# A nanobody against the divalent-cation tolerance protein CutA

Target, CutA from Myxococcia (possibly one domain of the protein): MSHRVVLCTCPPDVAEGIARQVVEGRIAACVNIVPAVQSVYRWEGKMCADAESLLIIKTTSSRVSELTERLLEIHPYDVPEVIALPIESDVGNARYLQWLTAESEG

Starting nanobody (VHH): QVQLVESGGGLVQAGGSLRLSCAASGSISSSFTMGWYRQAPGKQREVVATSTGKGFTTYADSVKGRFTISRDNDKNTVDLQMNNLKPEDTADYYCRAWYYVFRSPLYDYWGQGTQVTVSS

Folding the sequences together gives this model.
């Protein structure tokens, strides 16, 4: 079973709502909320800096498409950051990864 | 250019109900997220409920099952039905409408607030 970390940024005051929705829906096993990050980027030719929250979402590879669609449905941005990183196979805490799989099955 | 006006606040006994309404004057598209926030004396403002233009709603844990947010895009209103009120719900309640392009807040509007007092 392959596992993924999905990173998603959002305004701080909706972070808990989004996190709870995806965990309650069993599309993800766990969300860590980093309450304050500074996002620096260029948009329409201007340098921008915004305070955001970062969601670190753990799920299985099979759920990433559904998770992405759900995040797009509920996120207040028109183009939210939703990116997936692989979790390395066969390393780490096997009992935690088994729990992660079990809680990501809806 | 958009003004949000709250109404429906007041004094109510614990266990009672109130319905707050927020009307927007000016152009609010269905792409806006609208919501209700509250601030009790000496506390920070907190989100109570939100509704996206697509109808997805979120609620603070403290109000789930008791409060219901609803919106009418034709009338540019968002209402908060508050049932089984508790003294802890005593606060100023604020309406907010906001719209982000990419991740920048292009529009972010707040109402002046309406007071809700729940007596024990």
């Amino acid at each position: 079973m392959s596992h993924r970390v999905v990173l998603c940024t959002c305004p701080p005051d909706v972070a808990e709502g989004i996190a709870r929705q995806v965990v309650e829906g069993r599309i993800a096993a766990c969300v860590n909320i980093v309450p304050a990050v500074q996002s620096v980027y260029r948009w329409e030719g201007k340098m921008c800096a915004d305070a955001e929250s970062l969601l670190i979402i753990k799920t299985t590879s099979s759920r990433v498409s559904e998770l992405t669609e759900r995040l797009l449905e509920i996120h207040p941005y028109d183009v939210p950051e939703v990116i997936a990183l692989p979790i390395e196979s066969d390393v780490g805490n096997a009992r935690y990864l088994q729990w992660l799989t079990a809680e990501s099955e809806g | 250019q958009v003004q949000l006006v709250e109404s429906g606040g007041g004094l109510v006994q614990a266990g009672g109900s109130l319905r707050l309404s927020c009307a927007a004057s000016g152009s609010i598209s269905s792409s806006f997220t609208m919501g209700w926030y509250r601030q009790a004396p000496g506390k920070q403002r907190e989100v109570v409920a939100t509704s996206t233009g697509k109808g997805f709603t979120t609620y603070a844990d403290s109000v789930k099952g008791r409060f219901t947010i609803s919106r009418d895009n034709d009338k540019n209103t968002v209402d908060l039905q508050m049932n089984n009120l508790k003294p802890e719900d005593t606060a100023d309640y604020y309406c907010r409408a906001w719209y982000y392009v990419f991740r920048s807040p292009l529009y972010d509007y707040w109402g002046q607030g309406t007071q809700v007092t729940v007596s024990s």

The site on CutA spanned helical residues from D13 to E24 and L72 to I74, the loop from H75 to D78, and neighbouring strands bearing Y41, W43, E52, V79 and E81. Numbering runs sequentially along each chain and follows no antibody scheme. Every structure described here, and every gain or loss, was computed rather than measured.

## CDR2 and the middle of CDR3

The first variant combined T58L in CDR2 with V101R in CDR3. Neither original residue had assignable contacts, because the starting nanobody could not be placed reliably on CutA. The pair was predicted to stabilize the complex and became the running best. L58 now lay against target I74, and R101 formed a salt bridge with target E44. Hydrophobic packing and charge pairing may both have contributed.

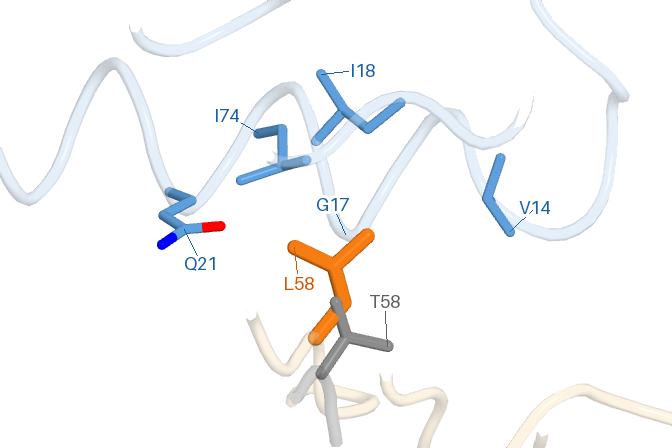
T58L beside target V14, G17, I18, Q21 and I74, with the old side chain gray, the new one orange and target residues blue. The close-ups each come from a single predicted structure, whose polar contacts are dashed; only those that persist from model to model count as bonds in the text.

R101N replaced the arginine that paired with target E44. The modelled interaction got weaker, and the binding mode became uncertain. Asparagine is shorter and neutral, so the loss of a positive charge near an acidic surface was the likely cause.

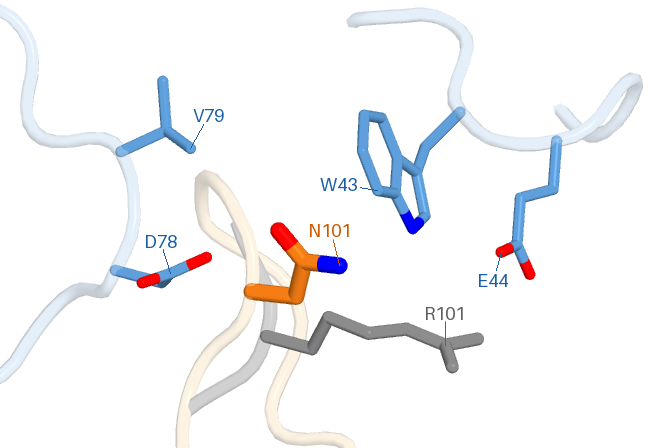
R101N with target W43, E44, D78 and V79.

F56W and F102V came together. F56 had rested on target E73 and I74, while F102 had packed against target Y41, W43 and V79 and hydrogen-bonded to D78 through the backbone. The variant was inferior by the score and had no dependable placement. Tryptophan may have been too bulky, or valine too small to cover the aromatic patch.

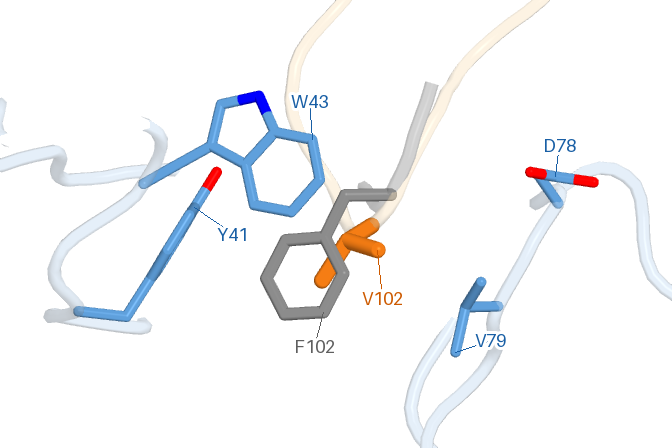
F102V with target Y41, W43, D78 and V79.

The next variant carried T33Y, L58N and R101V. T33 in CDR1 had only grazed target P76, L58 had packed against target I74, and R101 had paired with target E44. The combination was expected to hurt, and no clear binding mode emerged. It removed a hydrophobic side chain and a charge while adding bulk to CDR1, so the cost could not be assigned to one mutation.

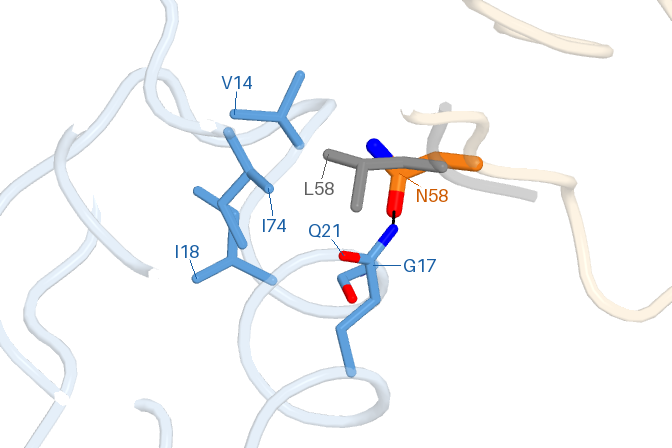
L58N with target V14, G17, I18, Q21 and I74.

## The acidic strands and the CDR2 backbone

R103E reversed a charge in CDR3. The arginine had formed salt bridges with target E52 and E81, hydrogen-bonded to T9 and lain against Y41 and Y77. The mutation was predicted to destabilize the complex severely. The nanobody could no longer be positioned with confidence, probably because a carboxylate would be repelled by the glutamates that had held the arginine.

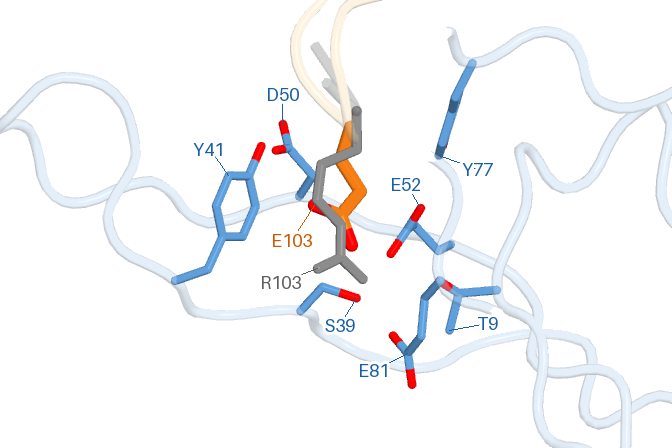
R103E among target T9, Y41, E52, Y77 and E81.

T57P altered a CDR2 residue that had only brushed target Q21. The modelled interaction got stronger, and this variant became the running best. The proline made no persistent contact with CutA, so contacts did not explain the gain. Its ring restricts the backbone and may have steadied the segment carrying L58.

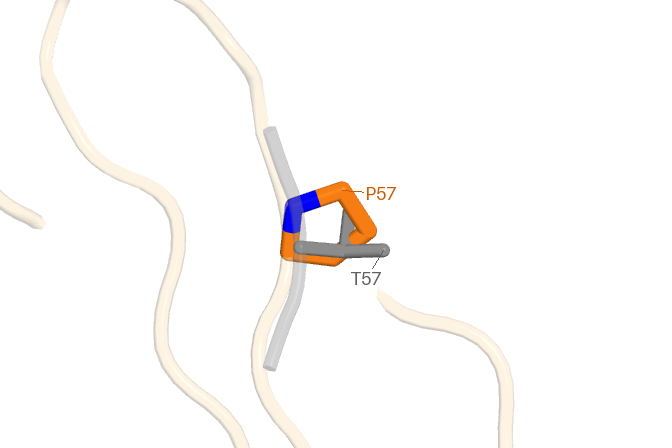
T57P, with no target residue near enough to be drawn.

T50S, R101N and R103A were tried together. Binder T50 had been in marginal contact with target V14, R101 now paired with target D78, and R103 still engaged target T9, Y41, E52, Y77 and E81. This variant was far inferior by the score, with no trustworthy placement. Removing both positive charges from a loop facing acidic residues seemed the likeliest reason, although the serine's share was unknown.

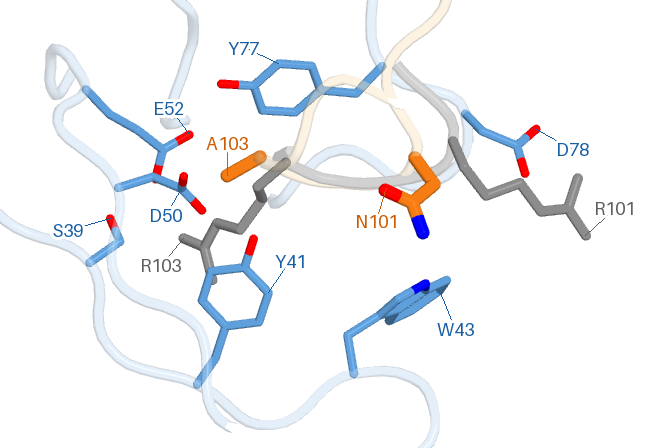
R103A and R101N with target Y41, W43, E52, Y77 and D78.

F102E and R103L changed adjacent residues: the phenylalanine on target Y41, W43 and V79, and the arginine between the target's tyrosines and glutamates. The pair was expected to hurt badly and left the binding mode unresolved. It put a charge against a nonpolar patch and a hydrocarbon against an acidic one, plausibly mismatching both.

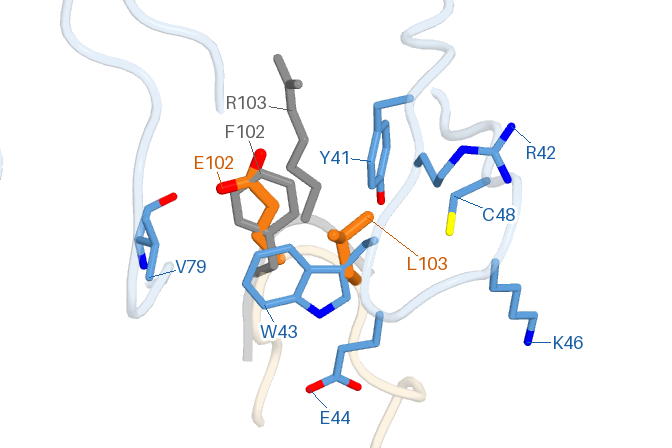
R103L and F102E, laid onto the earlier design's pose, near target Y41, W43, E44 and V79.

## CDR3 along the aromatic patch

S104V replaced a serine that had hydrogen-bonded to target Y41. It was predicted to stabilize the complex and was carried forward. The valine packed against target Y41 and W43, and F102 gained backbone-to-backbone hydrogen bonds with target D78 and V79. T33 settled against target P76, while F56 lost contact with target I74. Covering the aromatic rings was apparently worth more than the serine's hydrogen bond, and a β-branched residue may also have favored an extended loop.

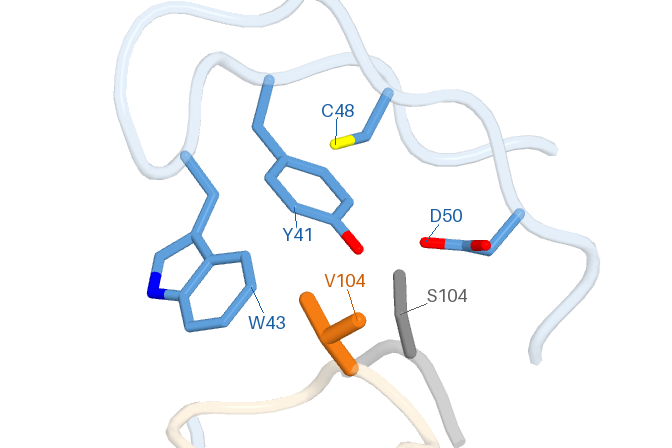
S104V with target Y41, W43, C48 and D50.

Y100F and F102R followed. Y100 had lain against target P11, P76 and Y77, and F102 had combined its packing on target Y41, W43 and V79 with the new backbone bonds. The modelled interaction got much weaker, and no reliable pose remained. Loss of the tyrosine hydroxyl, a charge on the nonpolar patch, or both could have been responsible.

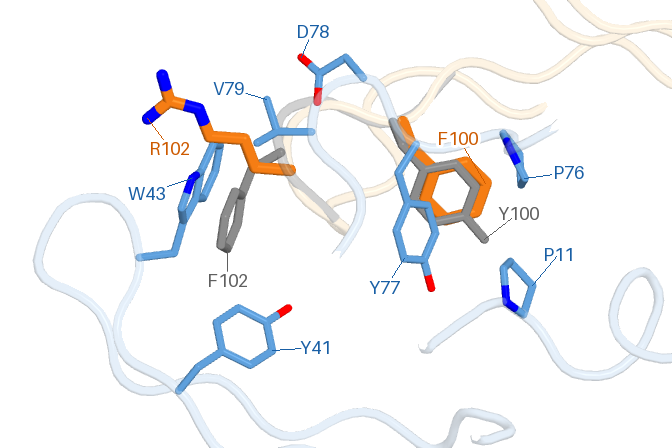
F102R and Y100F with target P11, Y41, W43, P76, Y77 and V79.

R103K exchanged one basic residue for another at the position contacting target T9, Y41, E52, Y77 and E81. It was expected to hurt. Lysine kept the tyrosine packing and the E52 salt bridge but lost T9 and E81. Elsewhere, W98 left target P11, while K54 and F56 gained contacts on the target's E73–I74 segment. In this setting, arginine's broad guanidinium group probably reached more partners than a single amine could.

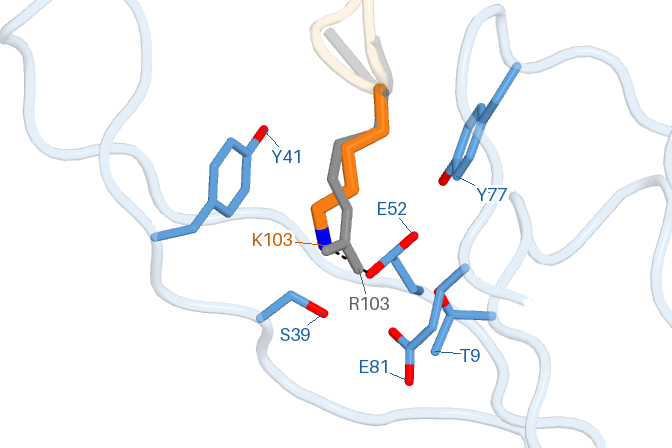
R103K among target T9, Y41, E52, Y77 and E81.

T52N was paired with F102R. Binder T52 had hydrogen-bonded to the backbone of target E73 and packed against I74, and F102 had covered target Y41, W43 and V79. The variant was inferior by the score. N52 bonded to the backbone of both E73 and I74 but gave up the packing. R102 still touched W43 and V79, yet lost Y41 and the backbone-to-backbone bonds, and L58 shifted from target I74 toward V14. Poorer nonpolar contact at either mutated position could have explained the result.

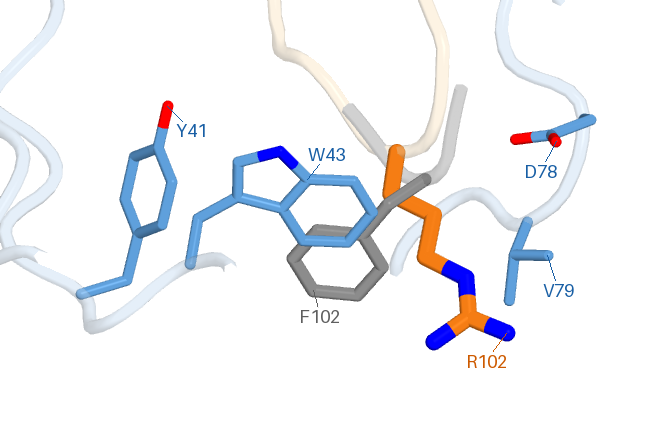
F102R with target Y41, W43, D78 and V79.

W98Y, Y99L and R103K were then combined. W98 had touched target P11, V14 and P76, Y99 had no lasting target contact, and R103 occupied its acidic site. Together they were predicted to stabilize the complex, and all three entered the running best. Y98 retained only P76, L99 stayed clear of CutA, and K103 again contacted Y41, Y77 and E52, while L58 gained target V14. Since R103K alone had been unfavorable, the benefit presumably depended on one or both of the other mutations. The smaller ring at 98 may have let the surfaces settle differently.

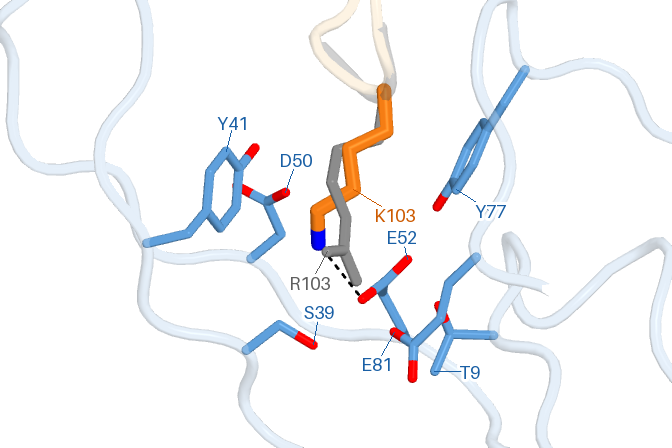
R103K with target T9, S39, Y41, D50, E52, Y77 and E81.

## The helical face, the P76 loop and their surroundings

L58N was now tested alone, at a point when the leucine nestled among target V14, G17, I18, Q21 and I74. The modelled interaction weakened sharply. Asparagine touched G17 and hydrogen-bonded to Q21 but lost V14, I18 and I74, and framework D61 came close to the like-charged target E16. The two side chains are similar in size, which suggested that this hollow between helices needed hydrophobic character.

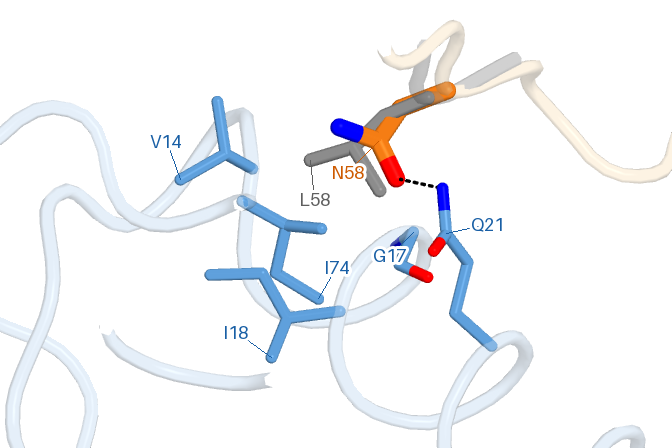
L58N against target V14, G17, I18, Q21 and I74.

F102I substituted a branched aliphatic side chain for the ring on target Y41, W43 and V79. It was predicted to destabilize the complex. Isoleucine kept W43 and V79 but lost Y41 and the hydrogen bonds to D78. L58 and Y100 also lost some packing, although T33 and F56 gained contacts. Hydrophobicity alone seemed insufficient here, and the flat ring probably supplied the reach to span the patch.

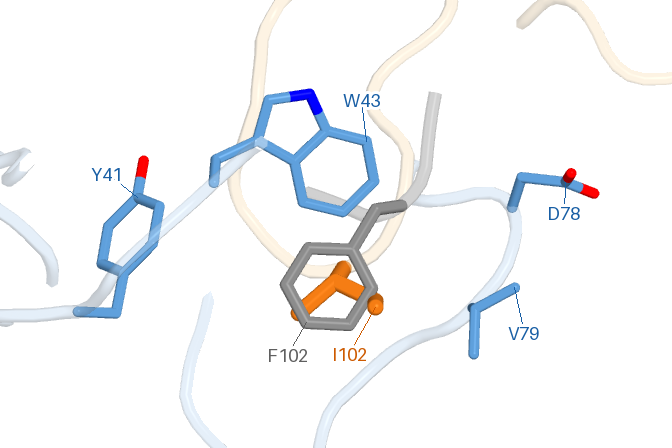
F102I with target Y41, W43, D78 and V79.

T33Y, this time alone, enlarged the CDR1 residue resting on target P76. The variant was markedly inferior by the score. Tyrosine packed against target H75 and P76 and hydrogen-bonded to the H75 backbone, but L58 lost target V14 and V104 lost target Y41. The large ring may have nudged the nanobody out of its fit, gaining local contacts at the expense of distant ones.

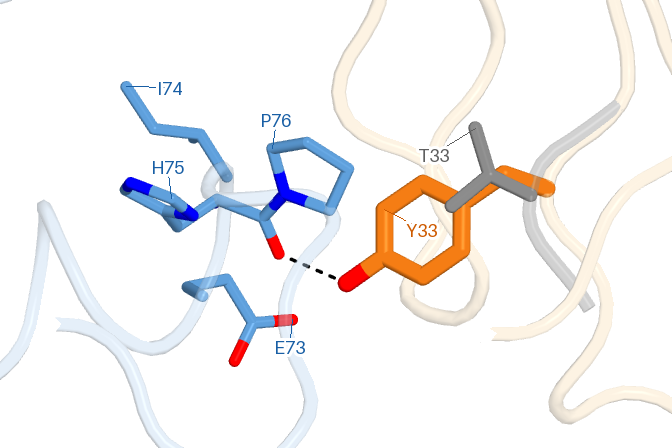
T33Y beside target E73, I74, H75 and P76.

Y100L replaced the tyrosine lying on target P76 and Y77. It was expected to hurt substantially, and the nanobody's position became uncertain. Aromatic faces pack well against proline rings, an arrangement that leucine probably could not reproduce.

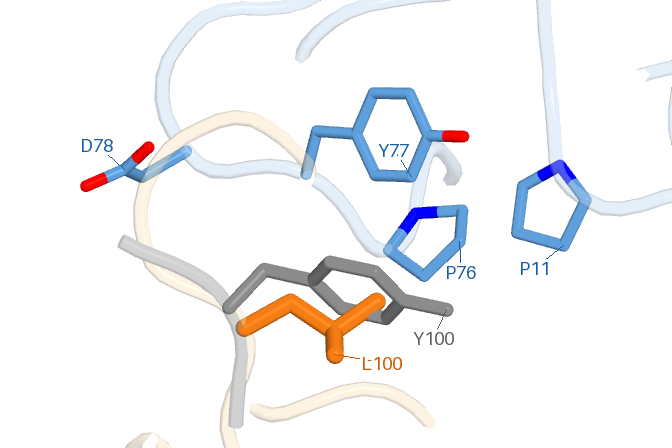
Y100L with target P11, P76, Y77 and D78.

Y100M put a flexible side chain in place of the same ring on target P76 and Y77. The modelled interaction was again much weaker. Methionine held Y77 but lost P76, F102 lost its backbone-to-backbone bonds, and V104 left target Y41, although K103 gained target T9. Both replacements pointed to a need for tyrosine's shape, and perhaps its hydroxyl, which was never tested on its own.

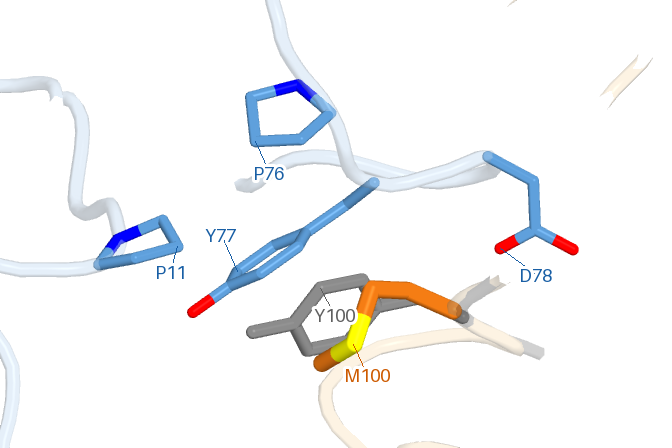
Y100M with target P11, P76, Y77 and D78.

M34L in CDR1 and P105L in CDR3 changed residues that had no sustained contact with CutA. The pair was predicted to stabilize the complex and was kept. Neither leucine engaged the target, but K54 gained packing on target E73, R101 a salt bridge with target D78, and K103 a hydrogen bond to target T9. F102 lost its backbone-to-backbone bonds. The effect was presumably indirect, through internal packing or loop shape, and could not be credited to either mutation alone.

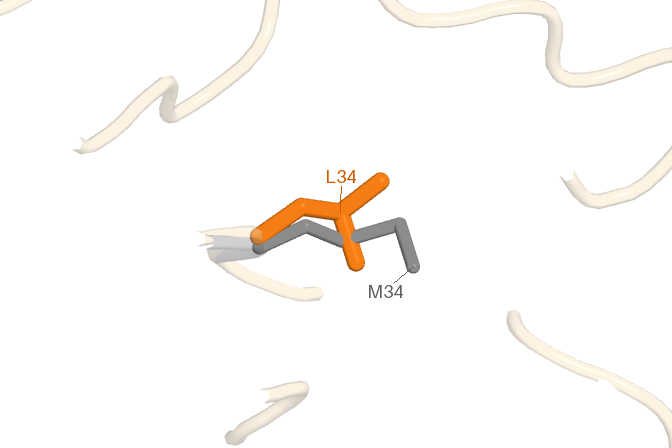
M34L, with no target residue within drawing range.

## The interface as a whole

That variant was the best overall, far superior to the start by the score and with a confidently modelled interface. It carried M34L, T57P, T58L, W98Y, Y99L, V101R, R103K, S104V and P105L.

Final nanobody: QVQLVESGGGLVQAGGSLRLSCAASGSISSSFTLGWYRQAPGKQREVVATSTGKGFPLYADSVKGRFTISRDNDKNTVDLQMNNLKPEDTADYYCRAYLYRFKVLLYDYWGQGTQVTVSS

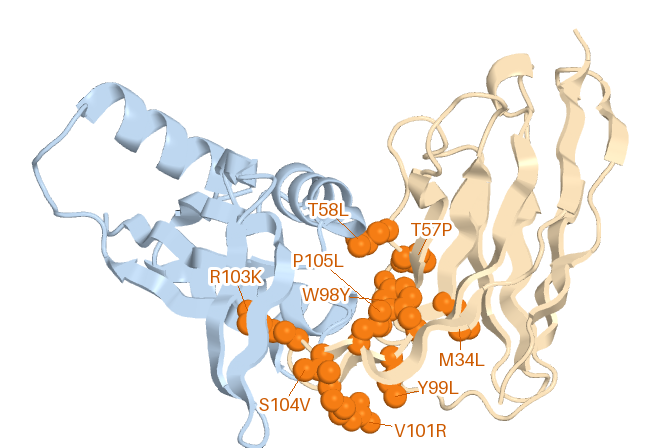
The whole final complex, with the target pale blue, the binder pale orange and side chains that differ from the start as orange spheres.

Unmutated binder residues also took part. Y37, V47 and R96 gathered around target D13, while D61 and K64 formed salt bridges with target R20 and E24, respectively, though D61 also lay near the like-charged E24.

The predictions favored a binder that matched each patch of CutA in both shape and charge. They favored leucine at 58 for the hollow lined by target V14, I18 and I74, with proline before it, and tyrosine at 100 against target P76 and Y77. The patch formed by target Y41, W43 and V79 was best served by phenylalanine at 102, supported by valine at 104. Positive charges suited 101, facing target D78, and 103, facing target E52 and E81, where lysine was accepted only alongside other mutations. The predictions disfavored an acidic residue at 103, asparagine at 58 or 101, non-aromatic replacements at 100 or 102, and a bulky ring at 33.